Researcher: This site mixes oily side chains with charged ones on a mostly helical surface, so a binder must cover the former without stranding the latter away from water. The target is a ribbon-helix-helix domain-containing protein from Rhodobacterales, and the binder is a nanobody.

Target sequence: MSRPVKRSLTLKGHRTSVSLEDDFWKAFRDIAAEKNLPINVLAAKIDAERDLDTGLASAIRLYVLHHFRNAS

Starting nanobody: EVQLVESGGRLVRTGGSLRLSCAASGLTPGLALYSWFRQAPGKEREVVADIMDIADVTWHADFVKGRFTISRDNAKNTVYLQMNSLKPEDTAVYYCARKDISSKSRRRHWGQGTQVTVSS

Here is the predicted structure of the unmutated complex.
């Protein structure tokens, strides 16, 4: 069904990648646009705030979950 | 039209286990968030756990961590709540809810609820 696809990000001048499903990637981009933030800025914020045992892709998925649970 | 039907609520003893089911129908395509909420007498409805309908992305409230597990079976369009180590304070009506994240309305749909009663 939906499978993760490698997505390129730049965090503080460092290139990295995350594997995210199309629907999660679209939702994440939509959240960034809604907040009027570049996607790399939002990703860097999530990266800085995530638990040390949580990978960036997982942290982004959780961010999407929390955003929509709390959205009105 | 989305419809959610909960089942599995019943009377159980402290320390017991129970699995709730939420059968969903009338679904639209797109990313959705399922949640279990509960409402005890005299209290406000509170979220217990969430699951996205793709990937294994879940969240559990601290008051149920280690005891309750949300899961899904997409082939059956069903979401589950496995409840272990039940306590009297878990007594509540449990509600299934679904939010279509891809829809502009983002309206949450609710089931009718299923009663869980935990006796000492």
């Amino acid at each position: 069904m939906s499978r993760p696809v490698k997505r390129s990000l730049t965090l503080k001048g460092h290139r990295t990648s995350v594997s995210l499903e199309d629907d999660f990637w679209k939702a994440f981009r939509d959240i960034a646009a809604e907040k009027n933030l570049p996607i790399n800025v939002l990703a860097a914020k999530i990266d800085a705030e995530r638990d040390l045992d949580t990978g960036l892709a997982s942290a982004i998925r959780l961010y999407v979950l929390h955003h929509f649970r709390n959205a009105s | 039209e989305v419809q959610l039907v909960e089942s599995g609520g019943r009377l159980v003893r402290t320390g017991g286990s129970l699995r709730l089911s939420c059968a969903a129908s009338g679904l639209t395509p797109g990313l959705a968030l399922y949640s279990w909420f509960r409402q005890a007498p005299g209290k406000e409805r509170e979220v217990v756990a969430d699951i996205m309908d793709i990937a294994d992305v879940t969240w559990h409230a601290d008051f149920v961590k280690g005891r309750f597990t949300i899961s899904r079976d997409n082939a059956k369009n069903t979401v589950y709540l496995q409840m272990n180590s039940l306590k009297p304070e878990d007594t509540a009506v449990y509600y299934c809810a679904r939010k279509d994240i891809s829809s502009k309305s983002r309206r949450r749909h609710w089931g009718q609820g299923t009663q869980v009663t935990v006796s000492s």

Modeller: All structures and changes in binding here come from computation, with nothing measured. Each variant is compared with the baseline, the best design so far.

Researcher: The first variant changes the binder's L to V at position 33 and I to F at position 101. L33, in CDR1, touches target L65 and R69; I101, in CDR3, touches target F68. What happens?

Modeller: The pair is predicted to be strongly deleterious. No reliable bound arrangement emerges, so contacts cannot tell us which replacement is responsible.

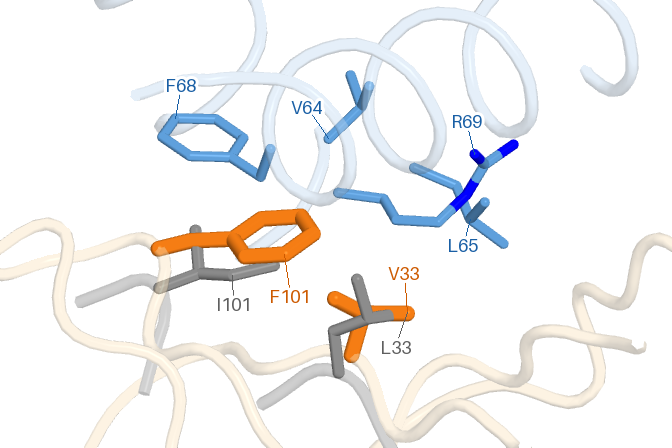
L to V at position 33 and I to F at position 101 near target L65, F68 and R69, with old side chains gray, new ones orange and target residues blue. Here and below, any dashes link polar atoms that lie close in one sampled model; some don't hold up in repeat predictions, and the text doesn't count them.

Researcher: Suppose L to V at position 33 comes with R to I at position 106, whose CDR3 arginine rests against target F68?

Modeller: That too is predicted to be strongly deleterious, again without a dependable pose. Suspicion falls on the shared valine, perhaps too short to reach the target helix, though it never appears alone.

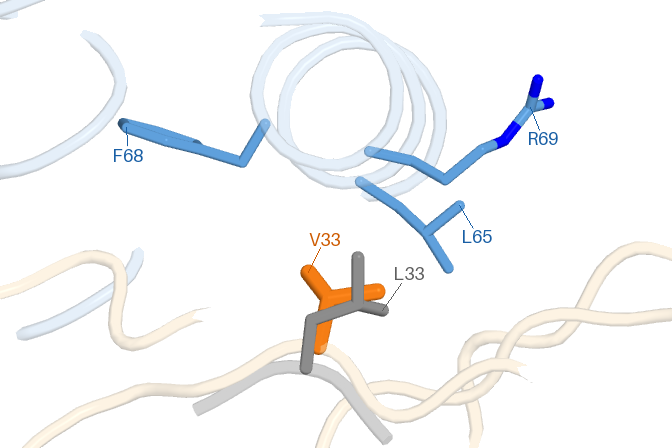
L to V at position 33 beside target L65, F68 and R69.

Researcher: What about L to I at position 31, in CDR1, with I to Y at position 101? The old residues meet target D23 and F68, respectively.

Modeller: The prediction is strongly deleterious. Both contacts survive and binder I31 also reaches F68, but contacts with target E21, L62 and R69 drop away elsewhere. The new shapes may unsettle the wider fit.

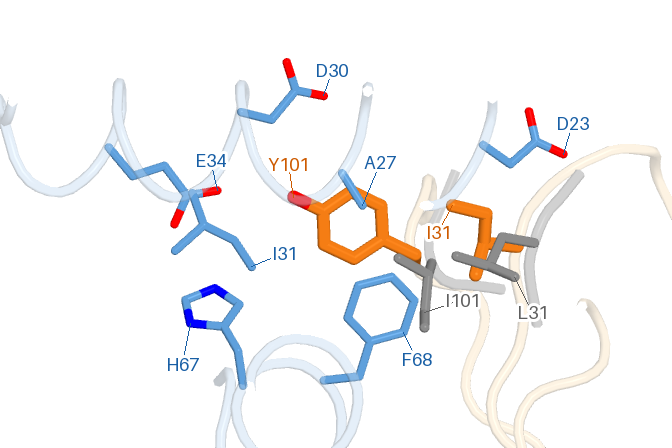
L to I at position 31 and I to Y at position 101 near target D23 and F68.

Researcher: Next come L to E at position 31, beside target D23, and K to W at position 99. That CDR3 lysine hydrogen-bonds to the backbone of target F68 and A71.

Modeller: Together they are predicted to be strongly deleterious. The nanobody shifts, with W99 against target R69 and E31 against target F24, close to E21. Repulsion between the acids and loss of the lysine's bonds could both contribute.

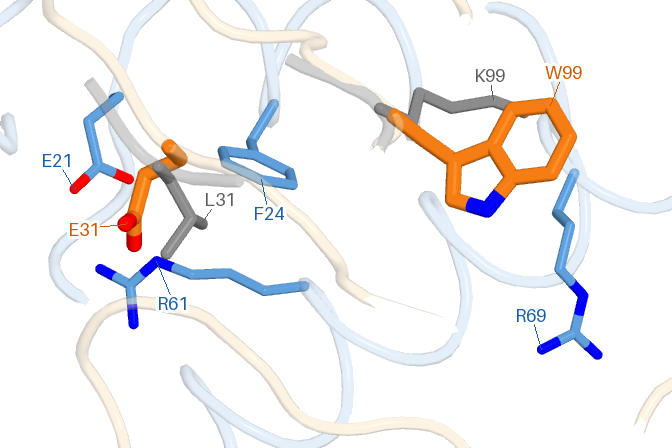
L to E at position 31 and K to W at position 99 near target E21, F24 and R69, with the old binder overlaid on the new pose.

Researcher: In CDR2, how do M to A at position 52 and A to G at position 55 fare? M52 lies against target F24 and L65, while A55 grazes target E21, F24 and R61.

Modeller: This variant is predicted to be beneficial and becomes the baseline. A52 keeps both of methionine's partners, and G55 stays peripheral. Less bulk may let the loop settle more comfortably, but neither replacement can take sole credit.

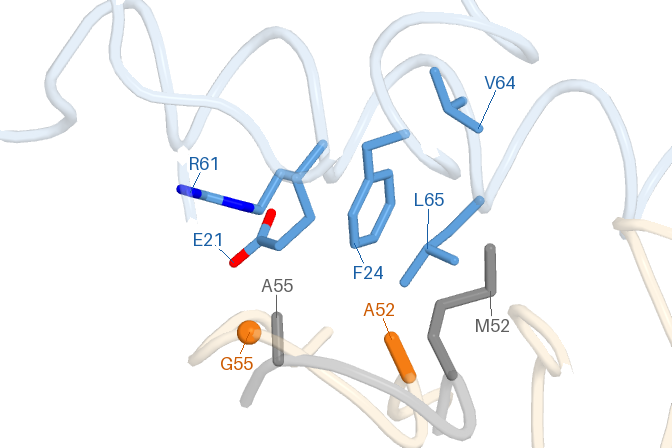
M to A at position 52 and A to G at position 55 near target F24, R61 and L65.

Researcher: And I to M at position 101 alone, where isoleucine meets target F68?

Modeller: It is predicted to be deleterious. Methionine keeps F68 and adds target V64, while binder A52 loses target L65. A flexible chain may fit less snugly than the branched isoleucine, despite its reach.

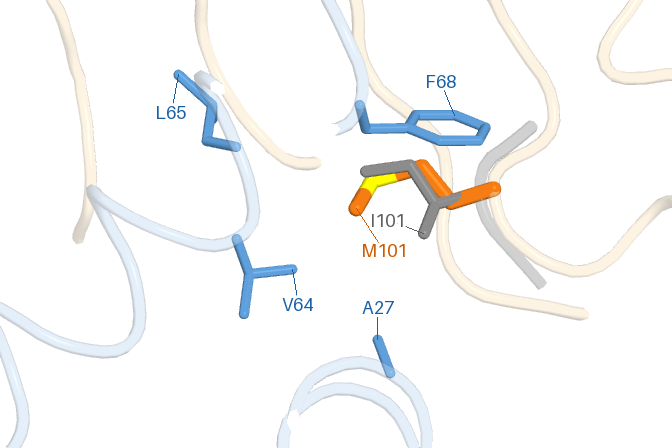
I to M at position 101 near target V64, L65 and F68.

Researcher: Take L to R at position 33, against target L65 and R69, with T to L at position 58, which only brushes target L62.

Modeller: A strongly deleterious effect is predicted, and the binder's placement becomes uncertain. Arginine would bring positive charge into a hydrophobic contact beside R69, a plausible cause, though position 58 may contribute.

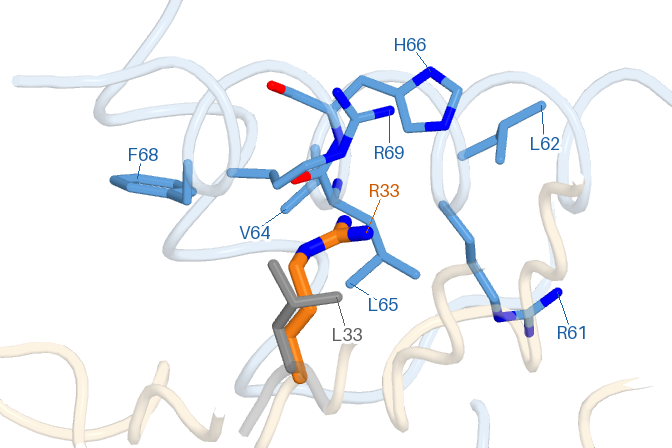
L to R at position 33, overlaid on the earlier pose, near target L65 and R69.

Researcher: What follows from D to N at position 53 and S to L at position 102? Binder D53 has no consistent partner, and S102, in CDR3, skims target D23.

Modeller: They are predicted to be beneficial, and both join the baseline. L102 lies across target D23, K26 and A27, while N53 still has no stable contact. Added packing might help, as might removing a negative charge from a loop that approaches target E21.

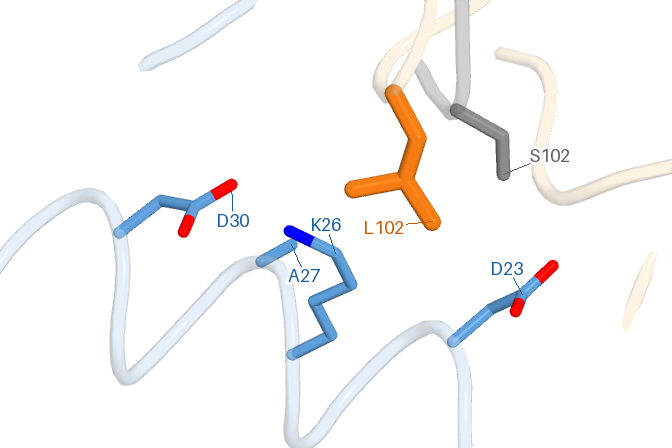
S to L at position 102 beside target D23, K26 and A27.

Researcher: Now S to G at position 35 and D to G at position 50. Binder S35 hardly reaches target R69, whereas D50, in CDR2, forms a salt bridge with it.

Modeller: The combination is predicted to be deleterious. G35 has no lasting contact, and G50 only grazes target L65. Losing the salt bridge is a likely cost, although two glycines could also loosen the fold.

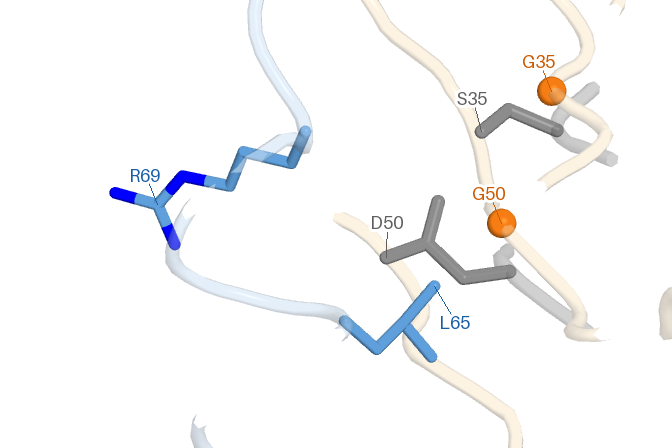
S to G at position 35 and D to G at position 50 near target L65 and R69.

Researcher: What does L to G at position 33 do by itself? In this baseline the leucine leans on target R69.

Modeller: It is predicted to be strongly deleterious, leaving no convincing pose. This isolates position 33 and suggests that leucine's hydrophobic bulk helps seat the binder, consistent with the valine and arginine variants.

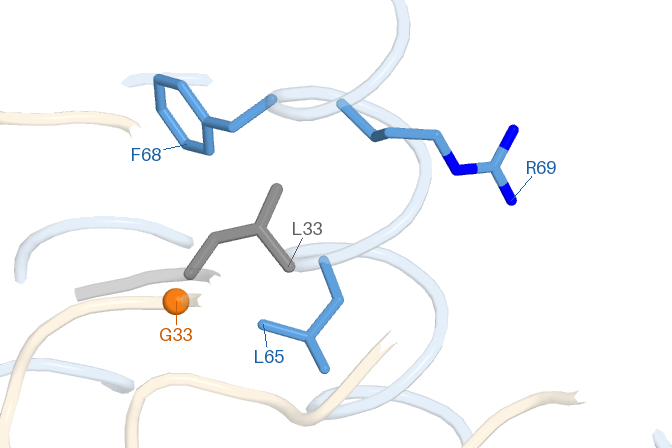
L to G at position 33, overlaid on the earlier pose, near target L65, F68 and R69.

Researcher: Consider L to K at position 31 with R to I at position 106. L31 now touches target D23 and F24, with a backbone hydrogen bond to D23. R106 touches target F68 and forms a salt bridge with target E34.

Modeller: The predicted result is strongly deleterious. K31 gains a salt bridge to D23 but loses F24 and the backbone bond; I106 trades both partners for target S72. Apparently one new charge pair cannot repay those losses.

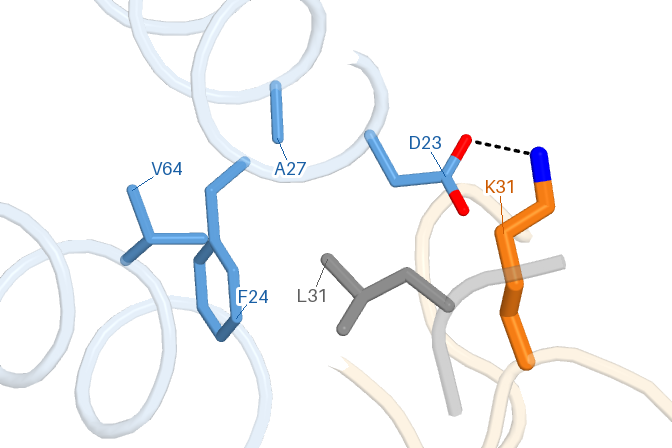
L to K at position 31 near target D23 and F24.

Researcher: What if L to S at position 102 restores the original residue, removing the leucine from target D23, K26 and A27?

Modeller: That is predicted to be neutral, so the baseline keeps leucine. Serine merely skims D23, which suggests that the leucine's packing adds little and does not alone explain the earlier gain.

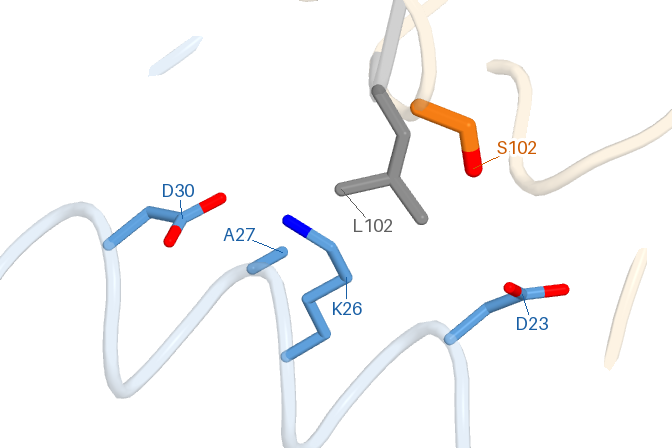
L to S at position 102 beside target D23, K26 and A27.

Researcher: Then G to S at position 30 and K to T at position 99? G30 brushes target D23; K99 rests on target F68 and bonds to the backbone there and at A71.

Modeller: The prediction is neutral, and neither is retained. S30 remains marginal, and T99 loses the lysine's contacts. Binder R108 picks up a hydrogen bond to the F68 backbone, which may compensate.

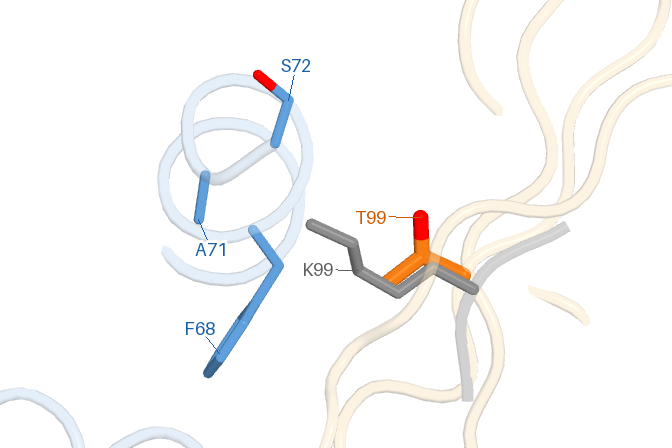
K to T at position 99 near target F68, A71 and S72.

Researcher: How about R to F at position 108? This CDR3 arginine hydrogen-bonds to the backbone of target R69.

Modeller: The replacement is predicted to be beneficial and enters the baseline. Phenylalanine gives up the bond and lies against R69. An aromatic ring probably suits that arginine's long side chain better than another positive charge does.

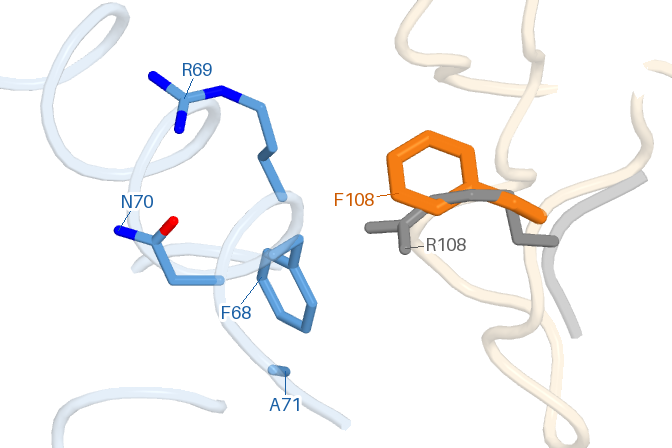
R to F at position 108 near target F68, R69 and N70.

Researcher: Now pair L to I at position 31 with L to S at position 102. The first leucine contacts target D23 and F24, the second target D23, K26 and A27.

Modeller: This is predicted to be deleterious. Binder I31 keeps both partners but loses the backbone hydrogen bond, and S102 scarcely reaches D23. Since that serine is neutral on the previous baseline, isoleucine's branching near the backbone is the likelier problem.

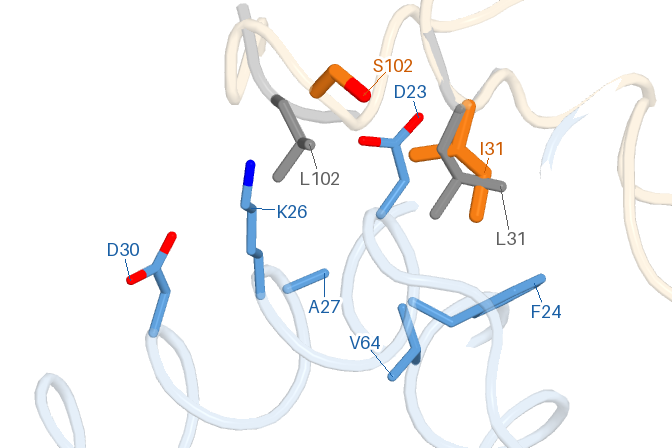
L to I at position 31 and L to S at position 102 near target D23, F24, K26 and A27.

Researcher: And L to K at position 31 alone, from the same contacts with target D23 and F24?

Modeller: Strongly deleterious is the prediction. Lysine still touches D23, but without a salt bridge, and both F24 and the backbone bond are lost. Despite the nearby acid, this spot appears to favor leucine's shape and hydrophobicity.

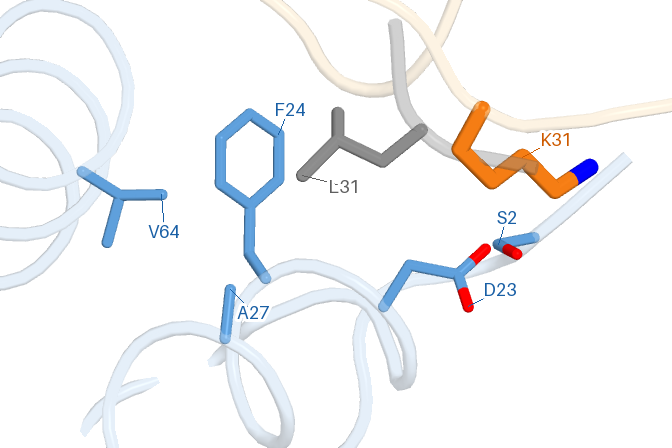
L to K at position 31 near target S2, D23 and F24.

Researcher: What of G to A at position 55 and K to R at position 104? G55 grazes target E21, and K104 has no regular partner.

Modeller: They are predicted to be neutral, and the baseline stands. A55 reaches target R61, while R104 remains unengaged. Tolerance of alanine here hints that position 52 matters more in the earlier CDR2 gain.

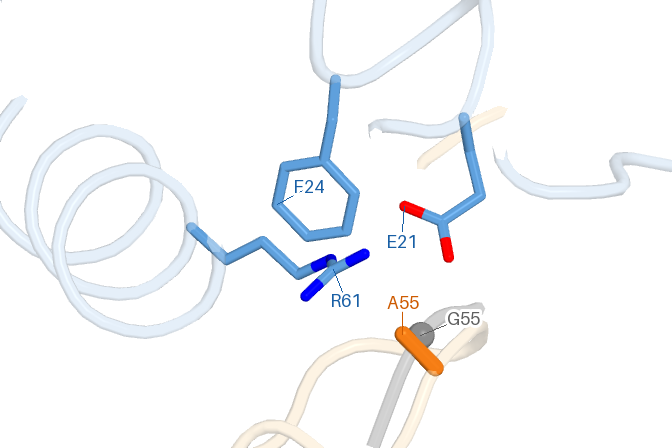
G to A at position 55 near target E21, F24 and R61.

Researcher: Next are I to R at position 51, which just brushes target L65, and L to I at position 102, over target D23, K26 and A27.

Modeller: The predicted effect is neutral, so neither is carried forward. R51 stays at the margin, and I102 keeps only D23. Position 102 again seems forgiving.

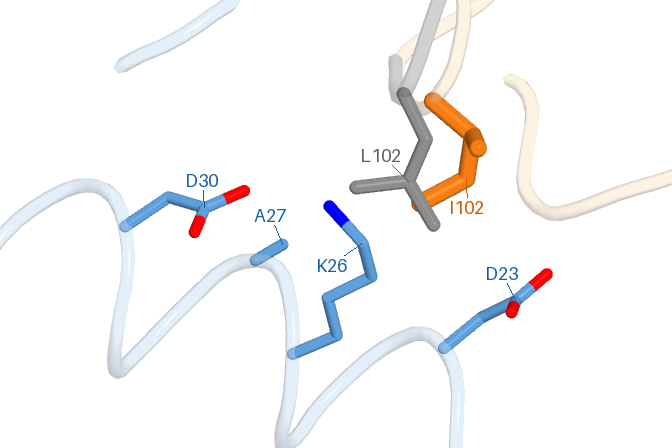
L to I at position 102 beside target D23, K26 and A27.

Researcher: What about I to G at position 101 with F to R at position 108? The old side chains sit against target F68 and R69, respectively.

Modeller: This variant is predicted to be strongly deleterious. G101 hardly reaches F68, binder R106 loses it too, and R108 resumes its backbone bond to R69. Undoing the phenylalanine probably explains part of the loss, and uncovering F68 may add to it.

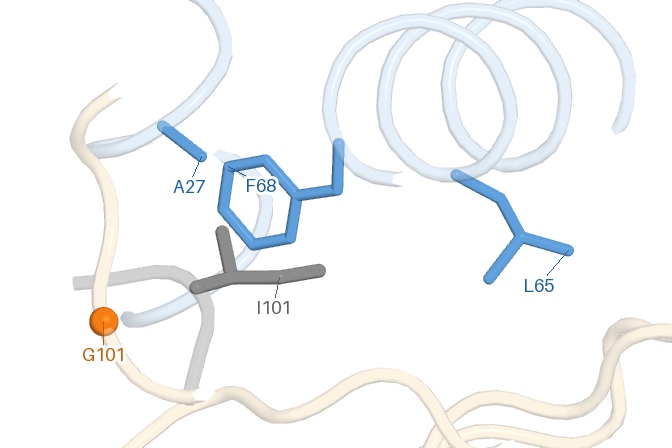
I to G at position 101 near target A27, L65 and F68.

Researcher: Which design is best overall?

Modeller: It combines M to A at position 52, D to N at position 53, A to G at position 55, S to L at position 102 and R to F at position 108. It is predicted to bind far better than the start, with a confidently modelled interface.

Final sequence: EVQLVESGGRLVRTGGSLRLSCAASGLTPGLALYSWFRQAPGKEREVVADIANIGDVTWHADFVKGRFTISRDNAKNTVYLQMNSLKPEDTAVYYCARKDILSKSRRFHWGQGTQVTVSS

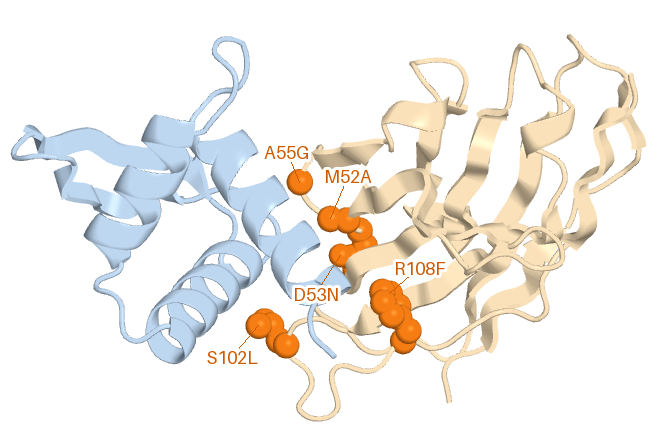
The final complex, with the target pale blue, the binder pale orange and side chains that differ from the start as orange spheres.

Researcher: So what does this target want from a binder?

Modeller: The predictions favor closely fitted hydrophobic side chains over target F24, L65 and F68 and along R69. On the binder, that means leucine at positions 31 and 33, isoleucine at 101 and phenylalanine at 108. Paired replacements also support a small residue at 52 and an aspartate at 50 to meet target R69. Binder R106 bridges to target E34, and binder I54, V57 and W59 extend the packing, though their individual worth is unresolved. Positions 55 and 102 look tolerant.

The predictions argue against charge or altered branching at binder positions 31 and 33, and against trimming the central contacts to glycine. Methionine at 101 is disfavored, as are both paired variants with an aromatic ring there. An extra contact or salt bridge is not expected to help if it disturbs the surrounding fit.